Designing a minibinder against a type I restriction-modification subunit M protein

The target is a bacterial type I restriction-modification system subunit M N-terminal domain-containing protein.

Target sequence: MTIDQKKQLEQQLWNIADSLRGKMNADEFRDYCLGFIFYKYLSEHMLQYANNILSEDGIIYTGIDESSADGQEYLAEIKQEAIQEIGYFLKPGELFHAIAIRASKADTDAQEGFILDDLSRVLSNIESSTMGSESEEDFIHLFEDLDLTSTKLGRTEKAKNELIAKILSHLD

Starting binder sequence: ESLIFKIYILILQLMYDSENADEILEELEDVFAEFKEETKDDDSDNIEKIIKRLARFLKILKKHNKKEKKKKKKKKKKQ

Here is the predicted structure of the unmutated complex.
């Protein structure tokens, strides 16, 4: 990894720290930051894993149509393998980049509230995808301290979504 | 600067530097041990929680790295 690439990672963290400045104490910042970094890692690892499987078919994971019969068949097979090999599963629409894009495009209070619920559901689905597997104990409560309902994120759903979208964009 | 920031940077580095994953994980373990030593006298719930979650996540990272090395070894044999 180059010096410039390391500096870019450091800038990403500083941008997040600036976004949270004055909203929470250092301990709370550490907890939120950790949750977003965990989600980013799991998302990138899932994407790499899925694309490696799909490369022989000439398919990109983010190009799978989740509503189609063919897409659902691919996802069912990938899910079964992913849980065995990496311990969890994320759908294309649950990846970090997909959430970050939807959050950046939210223009109404309804859309903004939907993004917070959507992200909460995604984080819960990571944990639930491990149920009954060897990995369950590793993932349980992993996102416990990422409280998207906290008034520290904002007094309104719009304010909370604007902050979350900003944080996601800094890590994306 | 702070040990927690170093830990976060190392986790981010794992996403993009697979060739050095072993070295990055070794450094991450060292920095995590240093963080535990630095905070050993802090009895707060916040410190206990973050140490537990970091330890669990490190276990996940190690499992992923072990699987990736096994997979690369199989691909070399097929080539």
């Amino acid at each position: 990894m180059t010096i410039d690439q390391k500096k870019q990672l450091e800038q990403q963290l500083w941008n997040i720290a600036d976004s949270l400045r004055g909203k929470m104490n250092a301990d709370e910042f550490r907890d939120y930051c950790l949750g977003f970094i965990f989600y980013k890692y799991l998302s990138e690892h899932m994407l790499q894993y899925a694309n490696n499987i799909l490369s022989e078919d000439g398919i990109i994971y983010t190009g799978i149509d989740e509503s189609s019969a063919d897409g659902q068949e691919y996802l069912a097979e990938i899910k079964q393998e992913a849980i065995q090999e990496i311990g969890y599963f994320l759908k294309p629409g649950e990846l970090f980049h997909a959430i970050a894009i939807r959050a950046s495009k939210a223009d109404t209070d309804a859309q903004e509230g939907f993004i917070l619920d959507d992200l909460s559901r995604v984080l819960s689905n990571i944990e639930s995808s491990t149920m009954g597997s060897e990995s369950e104990e590793d993932f349980i409560h992993l996102f416990e301290d990422l409280d998207l309902t906290s008034t520290k994120l904002g007094r309104t759903e719009k304010a909370k979504n604007e902050l979350i979208a900003k944080i996601l964009s800094h890590l994306d | 600067e702070s040990l927690i920031f170093k830990i976060y940077i190392l986790i981010l580095q794992l996403m993009y530097d697979s060739e050095n994953a072993d070295e990055i994980l070794e450094e991450l373990e060292d920095v995590f041990a240093e963080f535990k030593e630095e905070t050993k006298d802090d009895d707060s719930d916040n410190i206990e929680k973050i140490i537990k979650r970091l330890a669990r996540f490190l276990k996940i990272l190690k499992k992923h790295n072990k699987k990736e090395k096994k997979k690369k070894k199989k691909k070399k044999k097929k080539q």

All structures and effects described here come from comparing computer predictions, and none has been measured.

1. What happens when the binder takes Q13D in helix 1, with I60M and K67Y in helix 3? Result: Predicted affinity falls sharply, and the starting design remains the parent sequence. D13 forms a salt bridge with target K6 but leaves target M1 and L9, and binder Y16 and D17 lose their hold on that same patch. M60 adds contacts with target Y41 and L42, while Y67 replaces a salt bridge to target E85 with a hydrogen bond. Releasing the target's N-terminus may outweigh the gains, though no single substitution can be blamed.

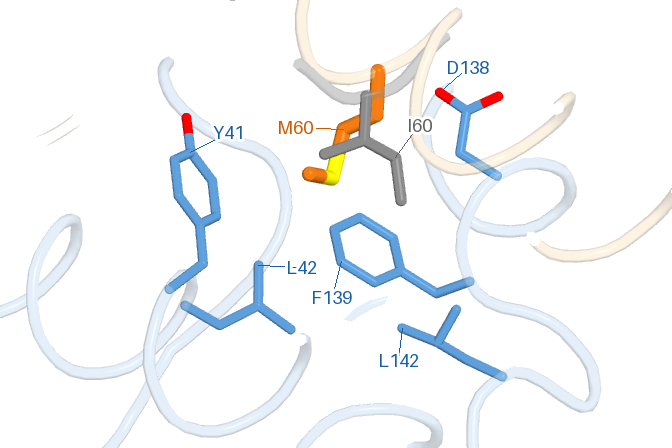
I60M beside target Y41, L42, D138, F139 and L142, with the old side chain gray, the new one orange and target residues blue. In every panel, a dashed line is a polar contact in that particular model; the text goes by what most predictions agree on, which may be fewer bonds.

2. How does the binder fare with I11M in helix 1, plus L54I and K59Y in helix 3? Result: The variant ranks about level with the parent sequence and is not kept. The longer M11 reaches target L34 and F38 as well as I37, whereas the branched I54 nearly loses target L34. Y59 stays against target D138 but has no charge for a salt bridge. Gains and losses may roughly cancel.

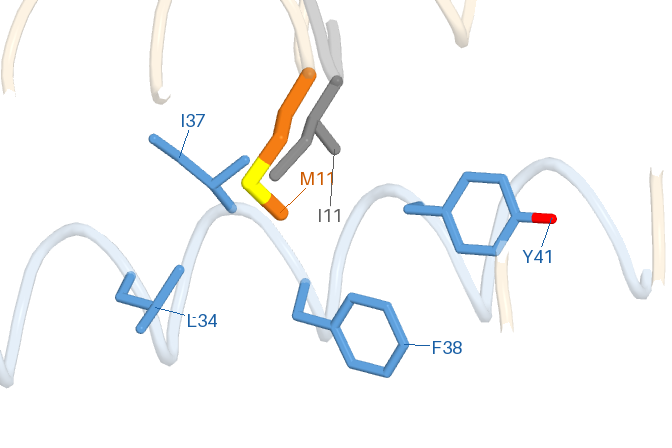
I11M with target L34, I37, F38 and Y41.

3. What follows from Q13E combined with the helix 3 substitutions R53M and F57Y? Result: They are predicted to be tolerated, without benefit, so the parent sequence stays. E13 keeps target M1 but loses L9. M53 gives up salt bridges to target D31 and D145, yet still lies against L34 and D145. Y57 retains target F38 and L142 while trading Y41 and L42 for L34 and G35, which suggests that this nonpolar patch can accommodate either aromatic ring.

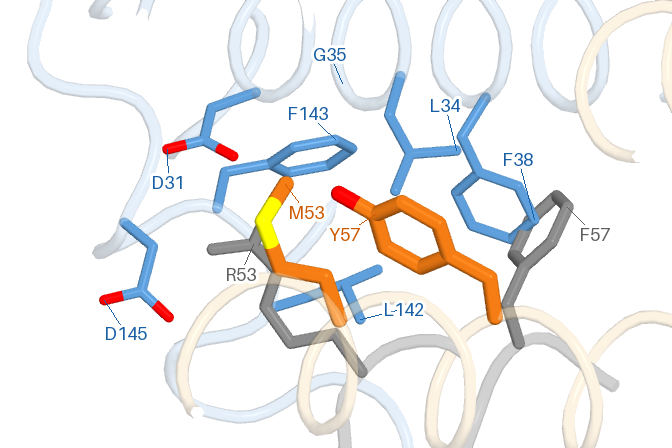
F57Y and R53M among target D31, L34, F38, L142 and D145.

4. What do E1M and F5M, at the binder's N-terminal end, do? Result: Predicted affinity is essentially unchanged, and neither is carried forward. Binder E1 only grazes target W14, and its replacement rests against target E10. In helix 1, M5 covers target L13 as F5 does, so a flexible nonpolar side chain seems able to stand in for the ring.

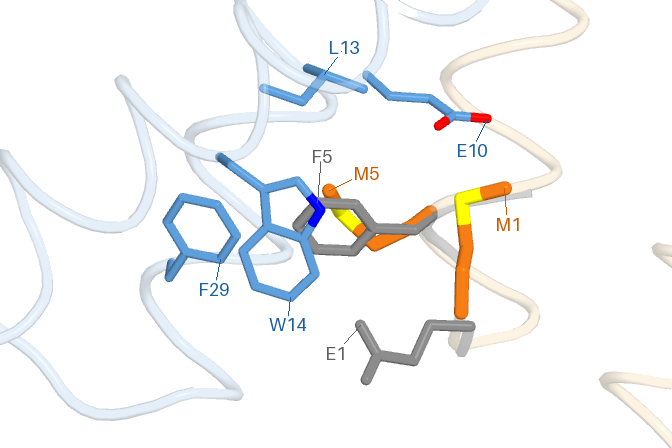
F5M and E1M near target E10, L13, W14 and F29.

5. What is the effect of Y8F and M15I, both in helix 1? Result: The variant is predicted to bind more tightly and becomes the parent sequence. F8 loses the hydrogen bond to the backbone of target R30 but remains among target L13, C33, L34 and I37. I15 keeps target K40 and Y41 and adds E44. Nearby, binder L12 gains target I37 and L171, and binder F5 gains target W14. A ring without a hydroxyl may suit the greasy pocket and let the helix settle, although the two substitutions are not tested separately.

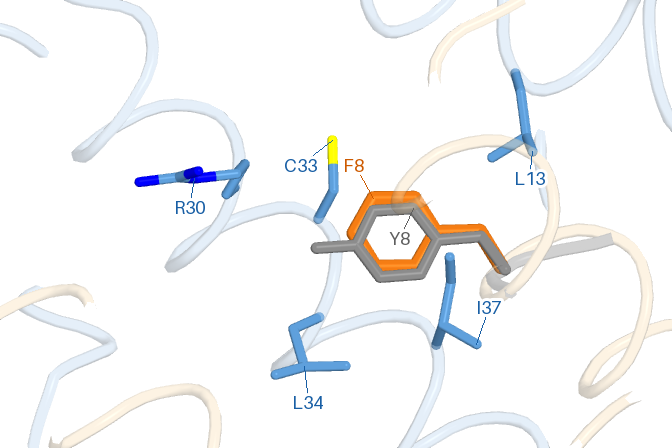
Y8F surrounded by target L13, R30, C33, L34 and I37.

6. What if F8Y restores that hydroxyl while Y16F removes one at the end of helix 1? Result: This variant ranks lower and is dropped. Y8 regains its hydrogen bond to the backbone of target R30, and F16 touches target M1 as well as L9, but binder L12 loses target L13. The outcome fits a preference for phenylalanine at position 8, though Y16F may contribute. An extra hydrogen bond does not guarantee a better interface, since burying a polar group also costs its bonds to water.

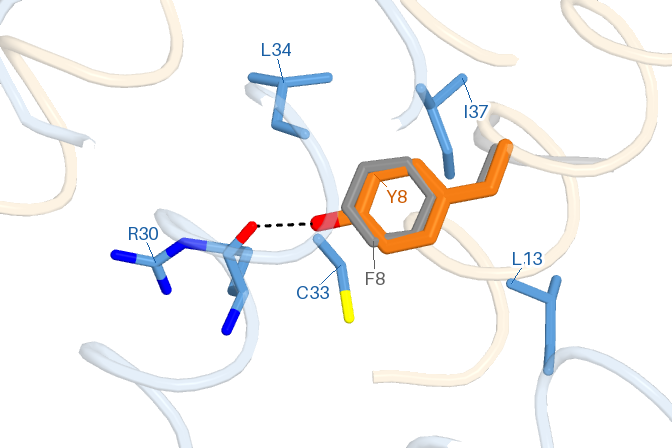
F8Y with target L13, R30, C33, L34 and I37.

7. How do L12F in helix 1 and L54K in helix 3 affect the design? Result: The pair is predicted to be severely damaging and is discarded. In the parent sequence, L12 fits among target L9, L13, I37 and L171, and L54 leans on target L34. The variant cannot be placed reliably on the target, so its contacts are unknown. Extra bulk at position 12, a charge facing a nonpolar surface at position 54, or both could be responsible.

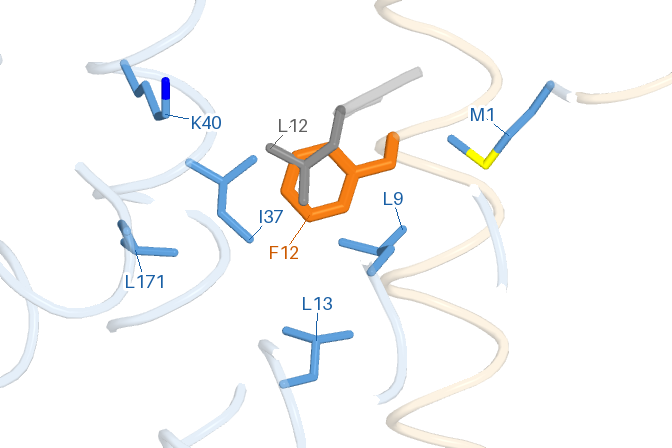
L12F near target L9, L13, I37, K40 and L171.

8. What comes of F35Y in helix 2, together with I47M and I50A in helix 3? Result: Predicted affinity rises, and all three enter the parent sequence. F35 and I47 hardly reach target R30, whereas Y35 hydrogen-bonds to it and M47 lies along it. Position 50, now smaller, switches from target L34 to R30. Binder K49 also gains a salt bridge to target E144, while binder N46 loses target D27. Arginine offers both a polar tip and an aliphatic stem, and the substitutions may work together by satisfying each.

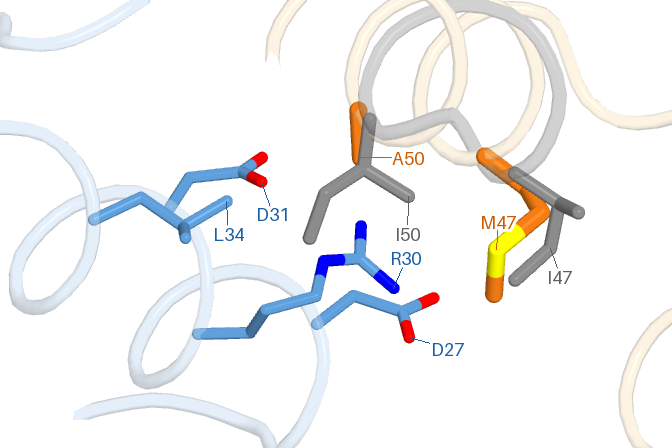
I50A and I47M beside target D27, R30, D31 and L34.

9. How does the new parent sequence respond to Q13M in helix 1 and F57Q in helix 3? Result: The variant ranks far lower and is set aside. No dependable binding arrangement emerges. Before the change, Q13 touches only target M1, while F57 sits among target F38, Y41, L42 and L142. Putting a polar amide into that hydrophobic cluster is the likelier cause, but this variant alone cannot separate the two.

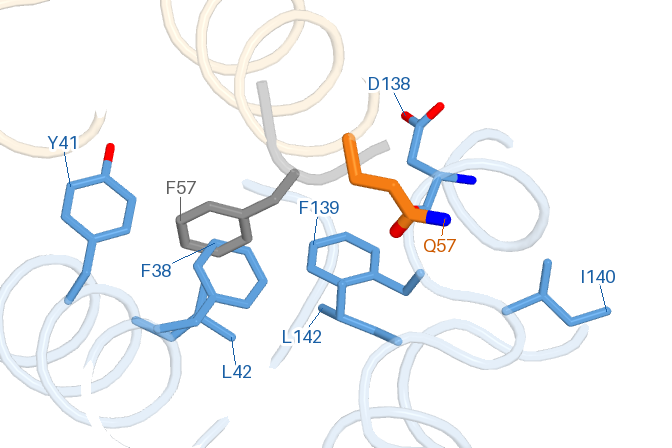
F57Q with target F38, Y41, L42, F139 and L142.

10. What if Q13M is paired instead with L61M in helix 3? Result: The pair is predicted to be neutral, leaving the parent sequence in place. M13 touches target M1 just as the glutamine does. M61 keeps target Y41 and adds F38, while binder F57 loses its contact with target Y41. Because Q13M is tolerated here, F57Q looks more clearly responsible for the loss in variant 9.

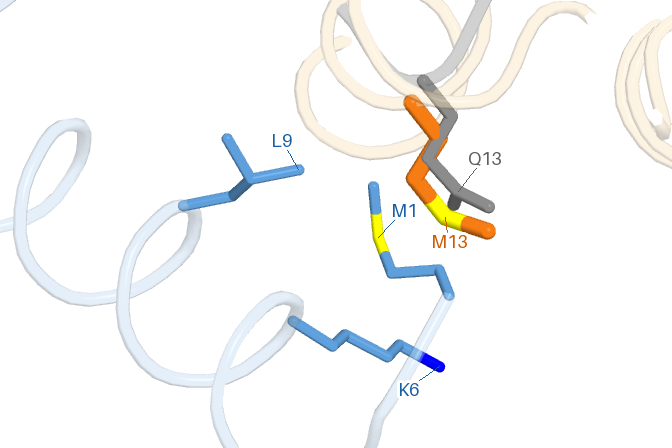
Q13M beside target M1, K6 and L9.

11. What happens when F57Q and L61M, a helical turn apart, are combined? Result: The variant is predicted to bind much more weakly and is not retained. The binder shifts on the target. Q57 keeps target Y41 but leaves F38, L42 and L142, and hydrogen-bonds to the backbone of target I86. M61 moves from target Y41 to H45, Q48 and Y49. With L61M tolerated in variant 10, the inference is that the ring at position 57 holds helix 3 in place.

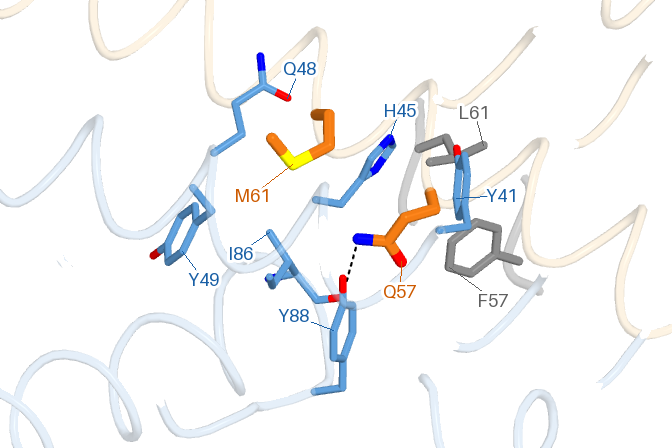
F57Q and L61M near target Y41, H45, Q48, Y49 and I86, with the old binder laid onto the new pose.

12. What does L61M do alongside D43K, in the loop before helix 3? Result: The ranking scarcely moves, and neither substitution is adopted. Position 43 makes no consistent contact with the target whichever charge it carries, which probably explains its lack of influence. M61 rests on target Y41 as the leucine does, again suggesting that either nonpolar side chain will serve.

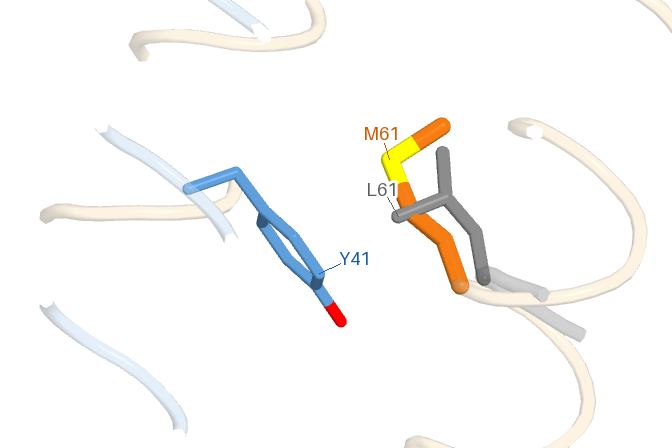
L61M against target Y41.

13. How do R53F and I60V, both in helix 3, change the prediction? Result: Predicted affinity falls, so the parent sequence stands. F53 finds a broad nonpolar surface on target L34, F38, L142, F143 and L146, but forfeits the salt bridges to target D31 and D145. The smaller V60 keeps target F139 and exchanges D138 for F38, and binder Y35 loses its hydrogen bond to target R30. Variant 3 tolerates losing the same salt bridges, so they are unlikely to be the whole explanation. The ring's bulk or the change at position 60 may matter too.

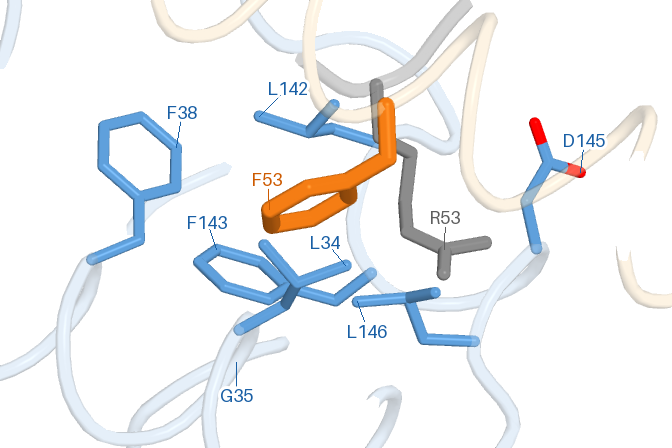
R53F among target L34, F38, L142, F143, D145 and L146.

14. What is the outcome when K49R, also in helix 3, joins F57Q and L61M? Result: The combination is predicted to be strongly damaging and is rejected. The binder shifts again, with Q57 against target Y41 and Y88, and M61 against target H45, Q48 and Y49. R49 is still positive, but loses the salt bridge to target E144 and only skims D138, I140 and L142. Every variant carrying F57Q ranks far lower, pointing to the missing ring as the common cause.

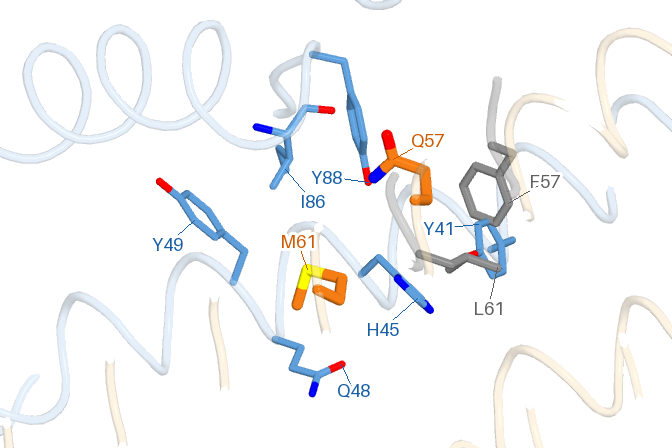
F57Q and L61M with target Y41, H45, Q48, Y49 and Y88, the old binder superimposed on the new pose.

15. What about one substitution in each helix, L12K, Y35I and I60A? Result: Predicted affinity drops steeply, and none is kept. The binder has no reliable placement, so only the old contacts offer clues. K12 would bring a charge into the pocket of target L9, L13, I37 and L171. The I35 side chain cannot hydrogen-bond to target R30, and A60 offers little to cover target D138 and F139. Burying lysine is plausibly the greatest cost, but any of the three could contribute.

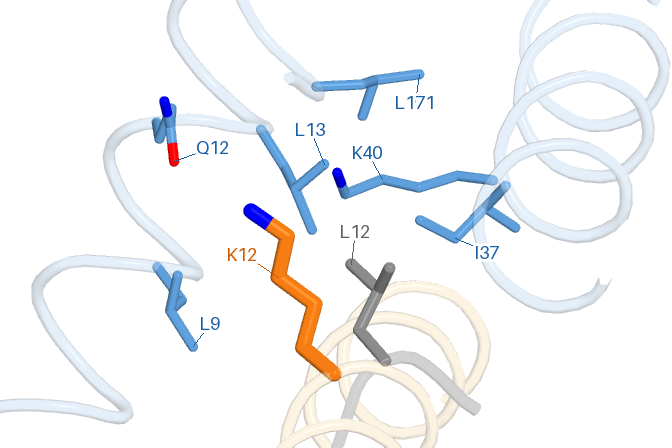
L12K near target L9, Q12, L13, I37, K40 and L171.

16. What happens when F5L and L12F swap a ring and a leucine within helix 1? Result: The variant is predicted to bind more weakly, and the parent sequence is retained. L5 keeps target L13 but loses W14. F12 keeps target L9, I37 and L171 while trading L13 for K40, and binder I9 and Y16 lose target L13 and L9, respectively. Position 5 accepts methionine in variant 4, and both L12F variants rank lower, so crowding at position 12 is a reasonable, though unproven, explanation.

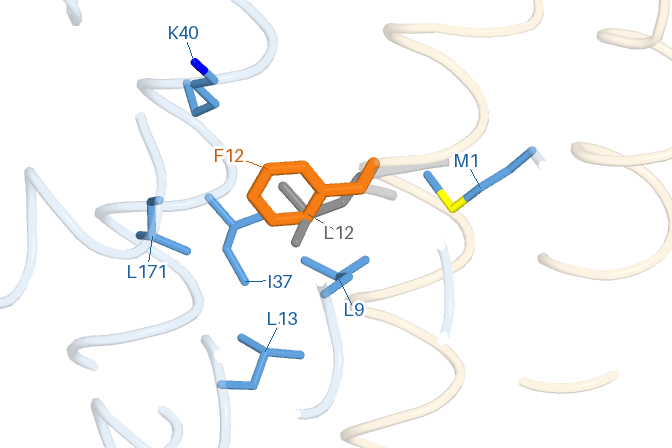
L12F with target M1, L9, L13, I37, K40 and L171.

The best design overall is variant 8, which carries Y8F, M15I, F35Y, I47M and I50A. It ranks higher than the starting design, and its interface is predicted with confidence.

Final binder sequence: ESLIFKIFILILQLIYDSENADEILEELEDVFAEYKEETKDDDSDNMEKAIKRLARFLKILKKHNKKEKKKKKKKKKKQ

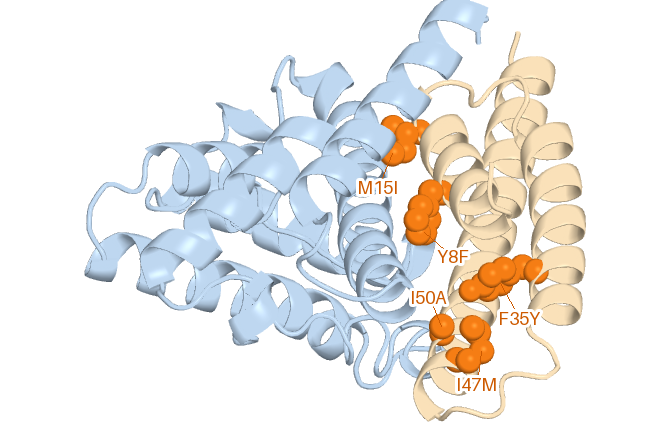
The whole final complex, with the target pale blue, the binder pale orange and side chains that differ from the start as orange spheres.

Against this target, the predictions favor closely fitting nonpolar side chains on helices 1 and 3. Helix 1 does best with phenylalanine at position 8, facing target L13, C33, L34 and I37, together with isoleucine at 15. Leucine is favored at 12, in the pocket of target L9, L13, I37 and L171. Helix 3 appears to need an aromatic ring at 57, against target F38 and L142, with nonpolar support at 54, 60 and 61. Binder Y35, M47 and A50 are favored as a group around target R30.

At the rim, binder K49, R53, K59, K63 and K67 pair with acidic target residues, although several of these salt bridges can be traded for other contacts without a predicted loss. Binder positions 1, 5, 43 and 61 allow some variation. The predictions argue most clearly against glutamine at 57. Less certainly, since the substitutions come in groups, they also disfavor bulk or charge at 12, lysine at 54, phenylalanine at 53, smaller side chains at 60, and changes that pull helix 1 away from target M1 and L9.